Reading an antibody interface with a MarR family protein

An arginine projects from a loop of our target, a bacterial MarR family protein. Its side chain offers a partner both a long stem to rest against and a positively charged tip. The binder is an antibody Fv. All structures here are predicted, and every change in binding is a model's estimate rather than a measurement.

Target sequence: MSGRFRYRRVYDDASSADEARVLVDRVWPRGVRKEELDLTEWLREVAPSTELRQWYSHQPEKFAEFRRRYRAQLRAPDRRRAVEHLDELARRGDVVLLTATRDADHSQAAVLAEWLNERQP

Starting antibody: VH: EVQLVQSGAEVKKPGASVKVSCKASGYAFTEYDIHWVRQAPGQGLEWIGYIMLANGRITYARKFQGRVTMTADTSTSTVYMELSSLRSEDTAVYYCARLPTDDDDYDEYWGQGTLVTVSS VL: DVQVTQSPSSLSASVGDRVTITCRSSQSIGYSLDYIFVSWYLHKPGKAPQLLIYETSVRFSGVPDRFSGSGSGTDFTLTISSLQPEDFATYYCQQKYNEFYTFGQGTKVEIK

Structure prediction before any mutation:
Amino acid sequence: MSGRFRYRRVYDDASSADEARVLVDRVWPRGVRKEELDLTEWLREVAPSTELRQWYSHQPEKFAEFRRRYRAQLRAPDRRRAVEHLDELARRGDVVLLTATRDADHSQAAVLAEWLNERQP
Amino acid sequence: EVQLVQSGAEVKKPGASVKVSCKASGYAFTEYDIHWVRQAPGQGLEWIGYIMLANGRITYARKFQGRVTMTADTSTSTVYMELSSLRSEDTAVYYCARLPTDDDDYDEYWGQGTLVTVSS
Amino acid sequence: DVQVTQSPSSLSASVGDRVTITCRSSQSIGYSLDYIFVSWYLHKPGKAPQLLIYETSVRFSGVPDRFSGSGSGTDFTLTISSLQPEDFATYYCQQKYNEFYTFGQGTKVEIK
């Protein structure tokens, strides 16, 4: 059985055994030392484009359109390797997607987790 | 309008301490970071550190570890930077700034600068 | 400690010239989980620094498109495609690596 994708904020995350911990921000989280995160991987290539991030600016009223545009980006060829890698991690167990975003429920991590879970057989 | 207003110029002797204030207005003070940067005469910019007001985390540049202390007073929306054991090479203009630091903050604001002169 | 070295330290140029400034980090980076980001600042005497580029290549709001940033690993470049009179200033790269920031020593761009 493939594992599930979850998401957590890096500042609110509690340790959990037997899961891959993947940072999905393009930029390193402020105020966080590298050893604090216990990362499996920093997969910045899966993050939304800079243009989309700036347009969204974490305005919740734009979330539906952000979700639509980001999902389109995830289907593009330049995301294929990163997405396939995440799918492979999920074959080994649960994956937590980490983000510094203040409102994680309206973040790229939430969209990504939802999208990846939909793609599982 | 976002503003960062710093305290006035200081003259100090070697071995003393200086505490520079930076009062923020026009935004939600506790949601953003404040950086400190200085420039000595004839020298380049030098990053001193930052304080994250949201969670209280502070990072100091390694050069300043042990000599710098950053604090904040949320009731007055003011950040303080204190530099101890002053030397002549600490003579500089000190700036506070709110800088883009991740995906959540795309704005840039600087204080007007505070000249600190260290002379015997 | 980490050193961030800019080249050149100074240059003379005319209005309309293409200017290239490089920034190199002494930071050791590993095989994974290590990325250096660079911001570029413009600084004129008596004024606060002004951000031009962040995340290595993203122009800050209101910055003219003659400014561009590029680079990866430990080597980064600021390019001014056609120098304007207001561009005579000192330019700084600033490295971000994990929670630390480090300025380069600066590059002074002077009128020829």
């Amino acid at each position: 059985m493939s594992g599930r994708f979850r998401y957590r904020r890096v500042y609110d995350d509690a340790s959990s055994a037997d899961e891959a911990r993947v940072l999905v921000d393009r930029v390193w989280p402020r105020g966080v030392r590298k050893e604090e995160l216990d990362l499996t991987e920093w997969l910045r290539e899966v993050a939304p484009s800079t243009e989309l991030r700036q347009w969204y600016s974490h305005q919740p009223e734009k979330f539906a359109e952000f979700r639509r545009r980001y999902r389109a980006q995830l289907r593009a060829p330049d995301r294929r390797r990163a997405v396939e890698h995440l799918d492979e991690l999920a074959r080994r167990g649960d994956v937590v997607l980490l983000t510094a975003t203040r409102d994680a429920d309206h973040s790229q991590a939430a969209v990504l987790a939802e999208w990846l879970n939909e793609r599982q057989p | 309008e976002v503003q960062l207003v710093q305290s006035g110029a200081e003259v100090k002797k070697p071995g003393a301490s200086v505490k520079v204030s930076c009062k923020a207005s026009g935004y939600a003070f506790t949601e953003y970071d404040i950086h400190w940067v200085r420039q000595a005469p004839g020298q380049g910019l030098e990053w001193i550190g930052y304080i994250m007001l949201a969670n209280g985390r502070i990072t100091y540049a390694r050069k300043f570890q042990g000599r710098v202390t950053m604090t904040a007073d949320t009731s007055t929306s003011t950040v303080y930077m204190e530099l101890s054991s002053l030397r002549s090479e600490d003579t500089a203009v000190y700036y506070c700034a709110r800088l883009p630091t991740d995906d959540d903050d795309y704005d840039e604001y600087w204080g007007q600068g505070t000249l600190v002169t260290v002379s015997s | 400690d980490v050193q961030v070295t800019q080249s050149p330290s100074s240059l003379s140029a005319s209005v309309g010239d293409r200017v290239t400034i490089t920034c190199r980090s002494s930071q050791s980076i590993g095989y994974s989980l290590d990325y250096i980001f660079v911001s570029w600042y413009l600084h004129k005497p008596g004024k606060a620094p002004q951000l031009l580029i962040y995340e290595t290549s993203v122009r800050f709001s209101g910055v003219p498109d003659r400014f561009s940033g590029s680079g990866s690993g430990t080597d980064f470049t600021l390019t001014i495609s056609s120098l304007q009179p207001e561009d005579f200033a000192t330019y700084y790269c600033q490295q971000k690596y994990n929670e630390f920031y480090t300025f380069g020593q600066g590059t002074k761009v002077e009128i020829k």

Numbering runs sequentially along each chain, without an antibody scheme. Antibody residues are always marked heavy or light, and unmarked residues belong to the target.

That arginine is R30. At the start it forms a salt bridge with heavy D33 and touches heavy M52. Heavy Y50 and heavy R57 hydrogen-bond to the backbone of neighbouring G31, while light CDR1 covers W42 and R44. Each design is built from and compared with the template, the best sequence so far.

We begin with Y to S at heavy position 106, which is expected to leave affinity about the same. The tyrosine, in heavy CDR3, rests against Q54 on a target helix, whereas the short serine finds no lasting partner. The tyrosine's contact apparently contributes little, and the starting sequence remains the template.

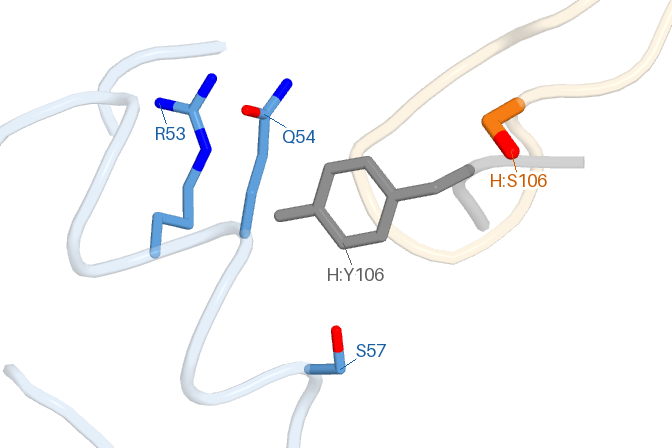
Y to S at heavy position 106 near target R53, Q54 and S57, with the old side chain gray, the new one orange and target residues blue. These views use one predicted model apiece and draw its polar contacts as dashes; the description keeps to bonds found in a majority of the models.

Pairing D to N at heavy position 33 with Y to S at light position 35 is expected to reduce affinity greatly. Asparagine lacks the charge that pairs with R30, and serine lacks the ring that lies against W42 and R44. Either loss could matter, but the complex cannot be modelled reliably, so the new contacts are unknown. Neither substitution is kept.

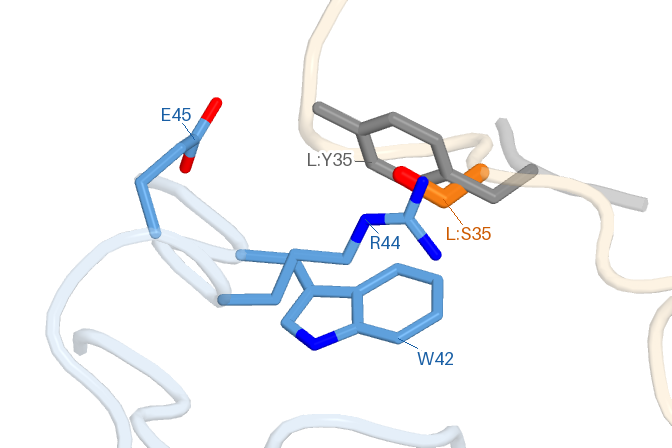
Y to S at light position 35, with target W42, R44 and E45.

A single substitution, E to P at light position 99, is expected to reduce affinity sharply. The glutamate sits in light CDR3 against R33, and no dependable placement emerges for the proline design. Proline restricts the backbone and removes an amide hydrogen, so a distorted loop is a plausible cause. The glutamate stays.

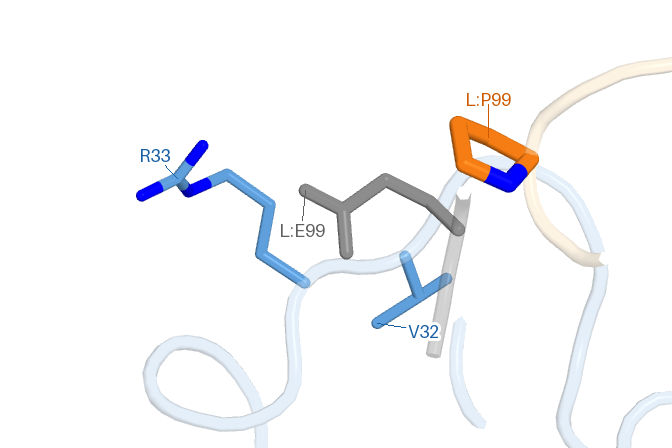
E to P at light position 99, beside target V32 and R33.

The next design combines N to E at heavy position 55 with Y to F at heavy position 106, and is expected to enhance affinity greatly. In heavy CDR2 the asparagine only grazes Y11. The longer, charged glutamate lies against R9 and Y11 and forms salt bridges with R9 and R30. The phenylalanine keeps the Q54 contact and adds S57. Charge pairing is an attractive explanation, although the two effects cannot be separated. Both substitutions enter the template.

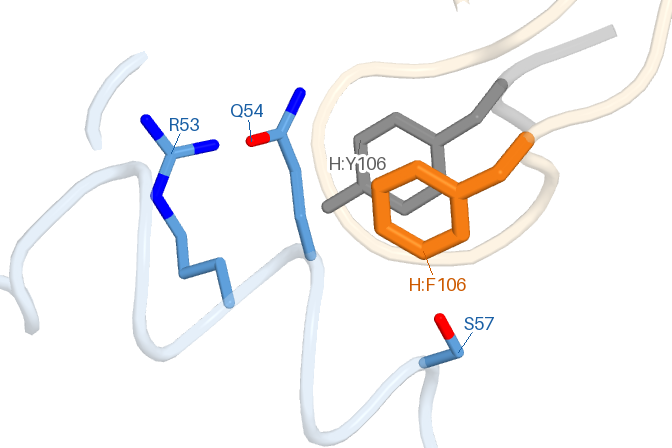
Y to F at heavy position 106, with target R53, Q54 and S57.

With E to Q at heavy position 55 and F to W at light position 37, a large reduction in affinity is expected. Glutamine still touches Y11 and hydrogen-bonds to R30, but a neutral amide cannot keep the salt bridges. In light CDR1, the bulkier tryptophan retains V27 and loses R44. Both changes loosen contact with target arginines, so either may be responsible, and both are dropped.

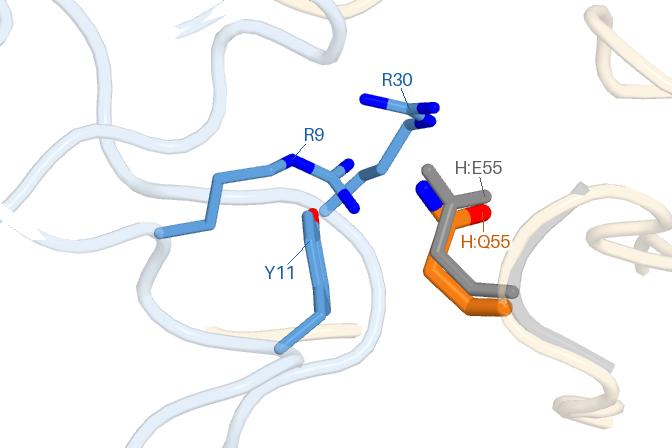
E to Q at heavy position 55, near target R9, Y11 and R30.

Now take A to D at heavy position 54 with F to D at light position 37, a design expected to enhance affinity. The alanine has no stable contact, whereas heavy D54 forms salt bridges with R30 and R102. Light D37 trades the ring's packing against V27 and R44 for salt bridges with R26 and R44. Heavy E55 gives up its own bridge to R30, a reminder that nearby acids may compete for a partner. On balance the added negative charge seems to suit this basic surface, and the pair is carried forward.

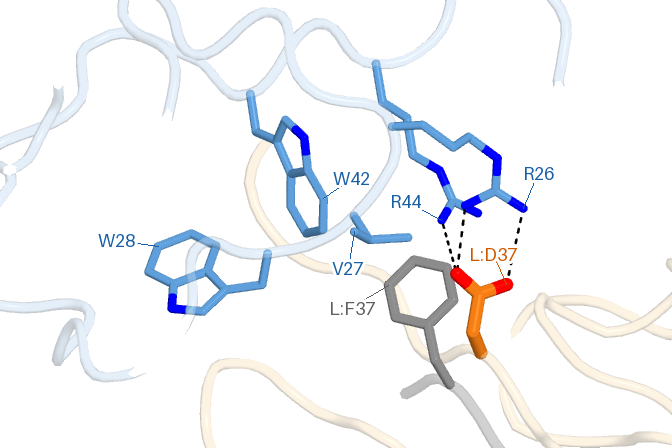
F to D at light position 37, among target R26, V27, W28, W42 and R44.

Changing D to Y at heavy position 104 is expected to enhance affinity. The aspartate, in heavy CDR3, engages only H58. Tyrosine spreads across R53, Y56, S57 and H58, hydrogen-bonds to Q108, and bonds to H58 through its backbone. Since this substitution comes alone, it earns the credit, probably because a broad ring fills space that a short acid leaves open. It joins the template.

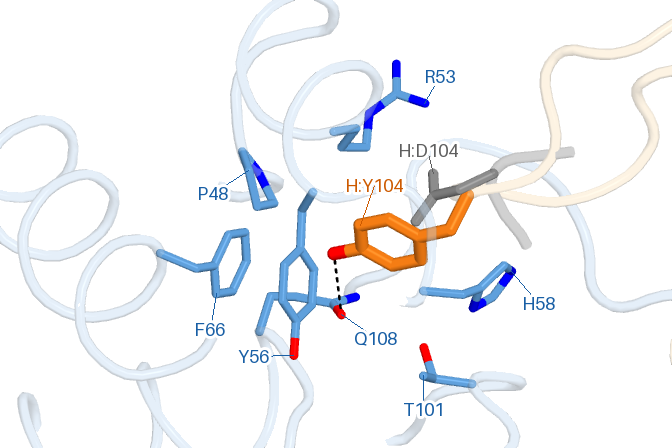
D to Y at heavy position 104, with target residues including R53, Y56, H58 and Q108.

For Y to F at heavy position 104 together with N to M at light position 98, no appreciable change in affinity is expected. Phenylalanine loses the tyrosine's hydrogen bonds but keeps its packing and also lies against F66, T101 and Q108. Methionine stays on W28 and reaches K34. Unless the two changes offset each other, the ring matters more than its hydroxyl. The template is unchanged.

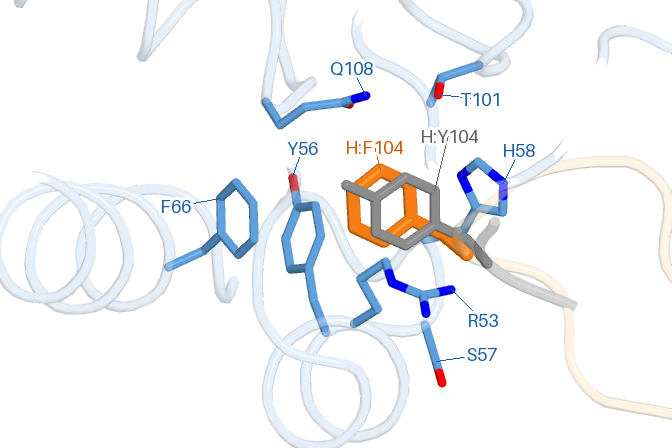
Y to F at heavy position 104, with target residues including Y56, H58, F66, T101 and Q108.

Substituting F to T at heavy position 106 and Y to M at light position 35 is expected to reduce affinity. The phenylalanine leans on R53 and Q54, while threonine only brushes Q54. Methionine preserves the contacts with W42 and R44, and its backbone hydrogen-bonds to R44. Lost packing on the helix may contribute, but serine was tolerated at heavy position 106 in an earlier template, so the cause remains uncertain. We keep neither.

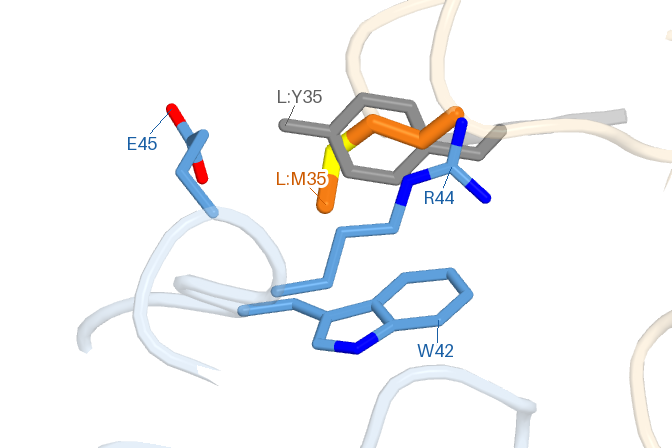
Y to M at light position 35, beside target W42, R44 and E45.

On its own, N to V at light position 98 leaves expected affinity essentially level. Valine touches W28, as asparagine does, and adds K34, which also gains a hydrogen bond from light Y97. Notice that extra contacts need not improve a prediction. The template retains asparagine.

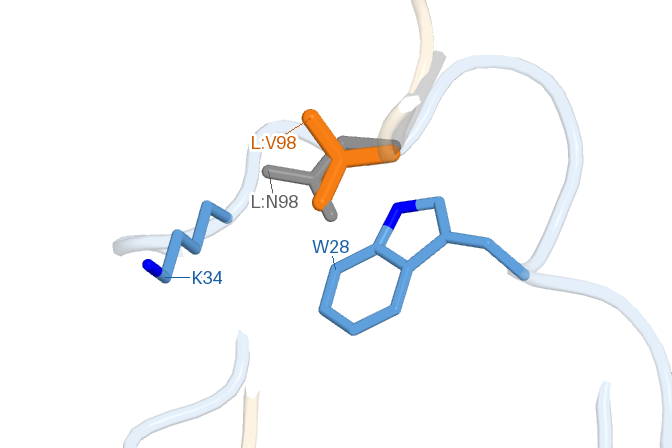
N to V at light position 98, with target W28 and K34.

Combining L to F at light position 33 with N to V at light position 98 is expected to make little difference to affinity. The leucine already covers L39, E41 and W42, and phenylalanine extends that patch to T40. Valine again meets W28 and K34. Added bulk appears to be accommodated without benefit, so the template stands.

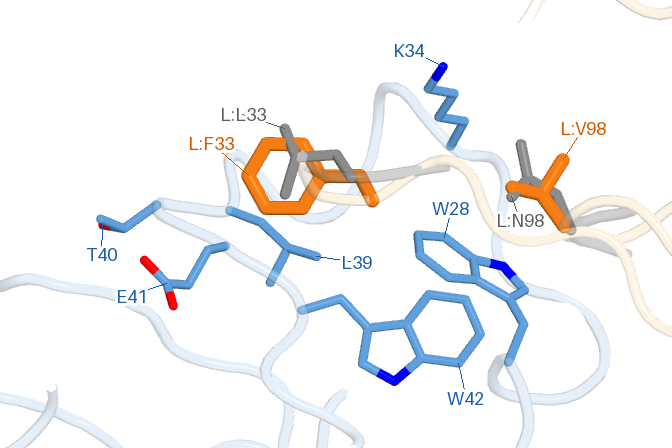
L to F at light position 33 and N to V at light position 98, with target W28, K34 and L39 through W42.

A design carrying D to Y at heavy position 33 and R to A at heavy position 57 is expected to reduce affinity. Tyrosine still touches R30 but cannot form the salt bridge. Alanine scarcely reaches G31, giving up the arginine's bond to that backbone, its contact with Y11 and its salt bridge with E36. Heavy Y50 also loses its hold on R30 and G31, so the disturbance spreads beyond the substituted positions. Both changes are set aside.

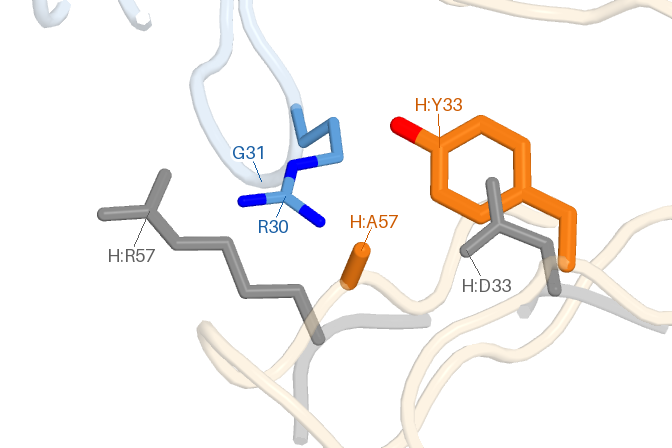
R to A at heavy position 57 and D to Y at heavy position 33 near target R30 and G31, with the old binder superimposed on the new pose.

Affinity is expected to hold steady with M to Y at heavy position 52. Both side chains lie against Y11 and R30. Tyrosine adds a hydrogen bond to R30, but heavy D54 loses its salt bridge to the same arginine, so gain and loss may cancel. Methionine remains in the template.

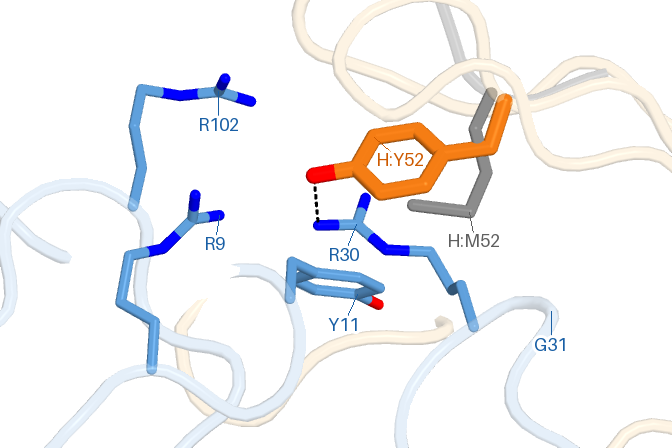
M to Y at heavy position 52, among target R9, Y11, R30, G31 and R102.

Next comes Y to Q at light position 35, with no real shift in expected affinity. Glutamine maintains the packing against W42 and R44, and hydrogen-bonds to R44 and the W42 backbone. An aromatic ring therefore seems dispensable here when a polar side chain can cover the same ground. The template keeps its tyrosine.

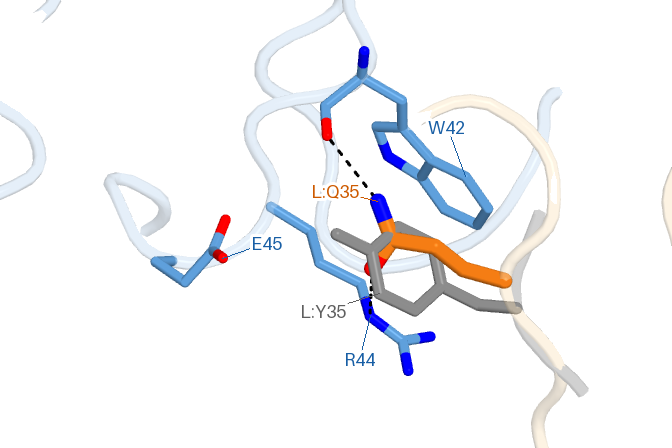
Y to Q at light position 35, next to target W42, R44 and E45.

Together, D to W at heavy position 54 and E to V at heavy position 55 are expected to reduce affinity. Tryptophan contacts R9, Y11, R30 and R102, and valine still touches Y11, but the salt bridges from these positions to R30 and R9 disappear. Broader packing seems a poor replacement for complementary charge in this patch. Both acids stay.

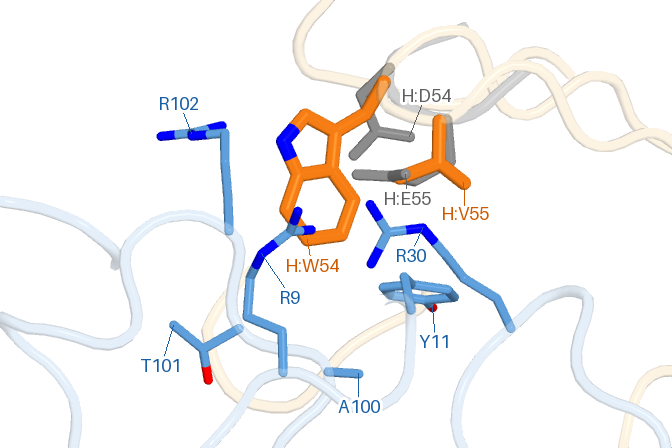
D to W at heavy position 54 and E to V at heavy position 55, with target residues including R9, Y11, R30 and R102.

Making D to N at heavy position 33 alongside E to W at heavy position 55 is expected to reduce affinity severely. Asparagine holds R30 by a hydrogen bond in place of a salt bridge. Tryptophan keeps Y11 but loses the bridge to R9. Heavy D54 picks up R9, apparently without making up the deficit, and heavy R57 comes close to the like charge of R33. Removing acids again accompanies a poorer prediction, and the template is retained.

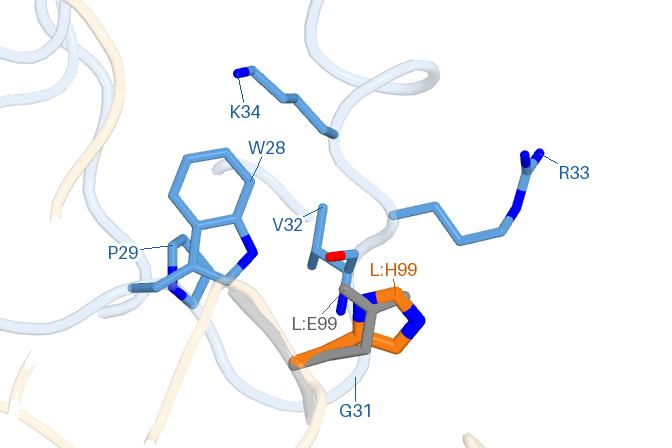
E to H at light position 99, with target residues including G31, V32 and R33, from the design described next.

One design belongs just before that pair in the series and uses the same template: M to V at heavy position 52 with E to H at light position 99, which is expected to leave affinity about the same. Valine keeps R30 and lets go of Y11. Histidine retains V32 and R33, adds G31 and hydrogen-bonds to the V32 backbone. Light position 99 thus seems not to need a negative charge, which supports a backbone explanation for the proline result. Neither substitution is adopted.

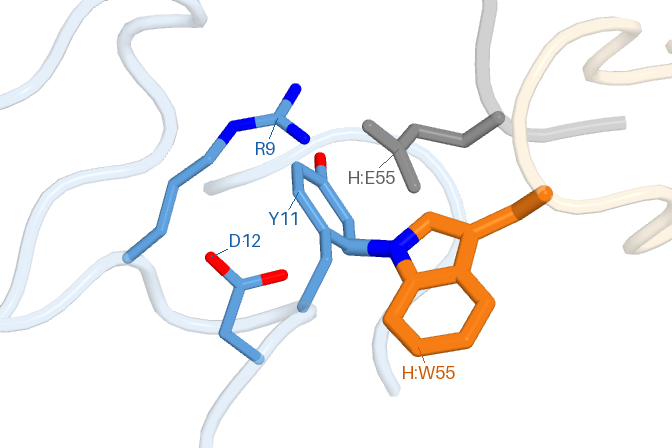
E to W at heavy position 55, from the preceding design, with target R9, Y11 and D12.

The best design overall is the template completed by D to Y at heavy position 104. It also carries A to D at heavy position 54, N to E at heavy position 55, Y to F at heavy position 106 and F to D at light position 37. Together these are expected to enhance affinity greatly over the start, and the interface is predicted with confidence.

Final antibody: VH: EVQLVQSGAEVKKPGASVKVSCKASGYAFTEYDIHWVRQAPGQGLEWIGYIMLDEGRITYARKFQGRVTMTADTSTSTVYMELSSLRSEDTAVYYCARLPTDDYDFDEYWGQGTLVTVSS VL: DVQVTQSPSSLSASVGDRVTITCRSSQSIGYSLDYIDVSWYLHKPGKAPQLLIYETSVRFSGVPDRFSGSGSGTDFTLTISSLQPEDFATYYCQQKYNEFYTFGQGTKVEIK

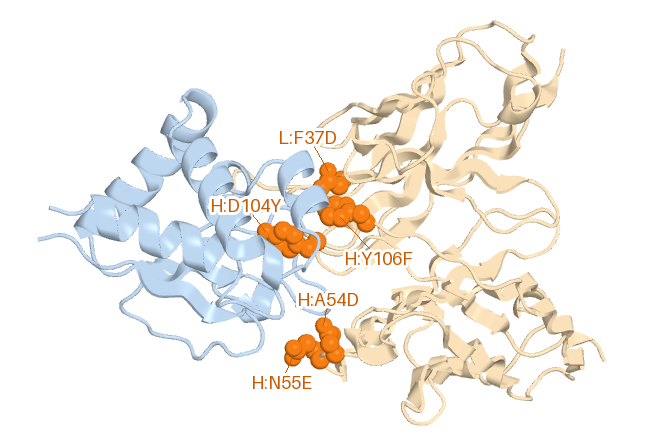
The whole final complex, with the target pale blue, the antibody pale orange and the side chains that differ from the start as orange spheres.

What does this target want from a binder? The predictions favor acids facing its arginines: heavy D33 and heavy D54 at R30, heavy E55 at R9, and light D37 at R26 and R44, although the evidence for each comes from paired substitutions. They favor an aromatic ring at heavy position 104, against R53 and Y56 through H58. The best design also keeps heavy F106 on R53 and Q54, with heavy Y50 and heavy R57 holding the G31 backbone.

Heavy position 52 and light positions 33 and 98 accept the alternatives tried, and light position 35 accepts glutamine. The predictions argue against proline at light position 99, against trading the arginine-facing acids for amides or hydrophobic groups, and, less certainly, against shortening heavy R57 to alanine or light Y35 to serine.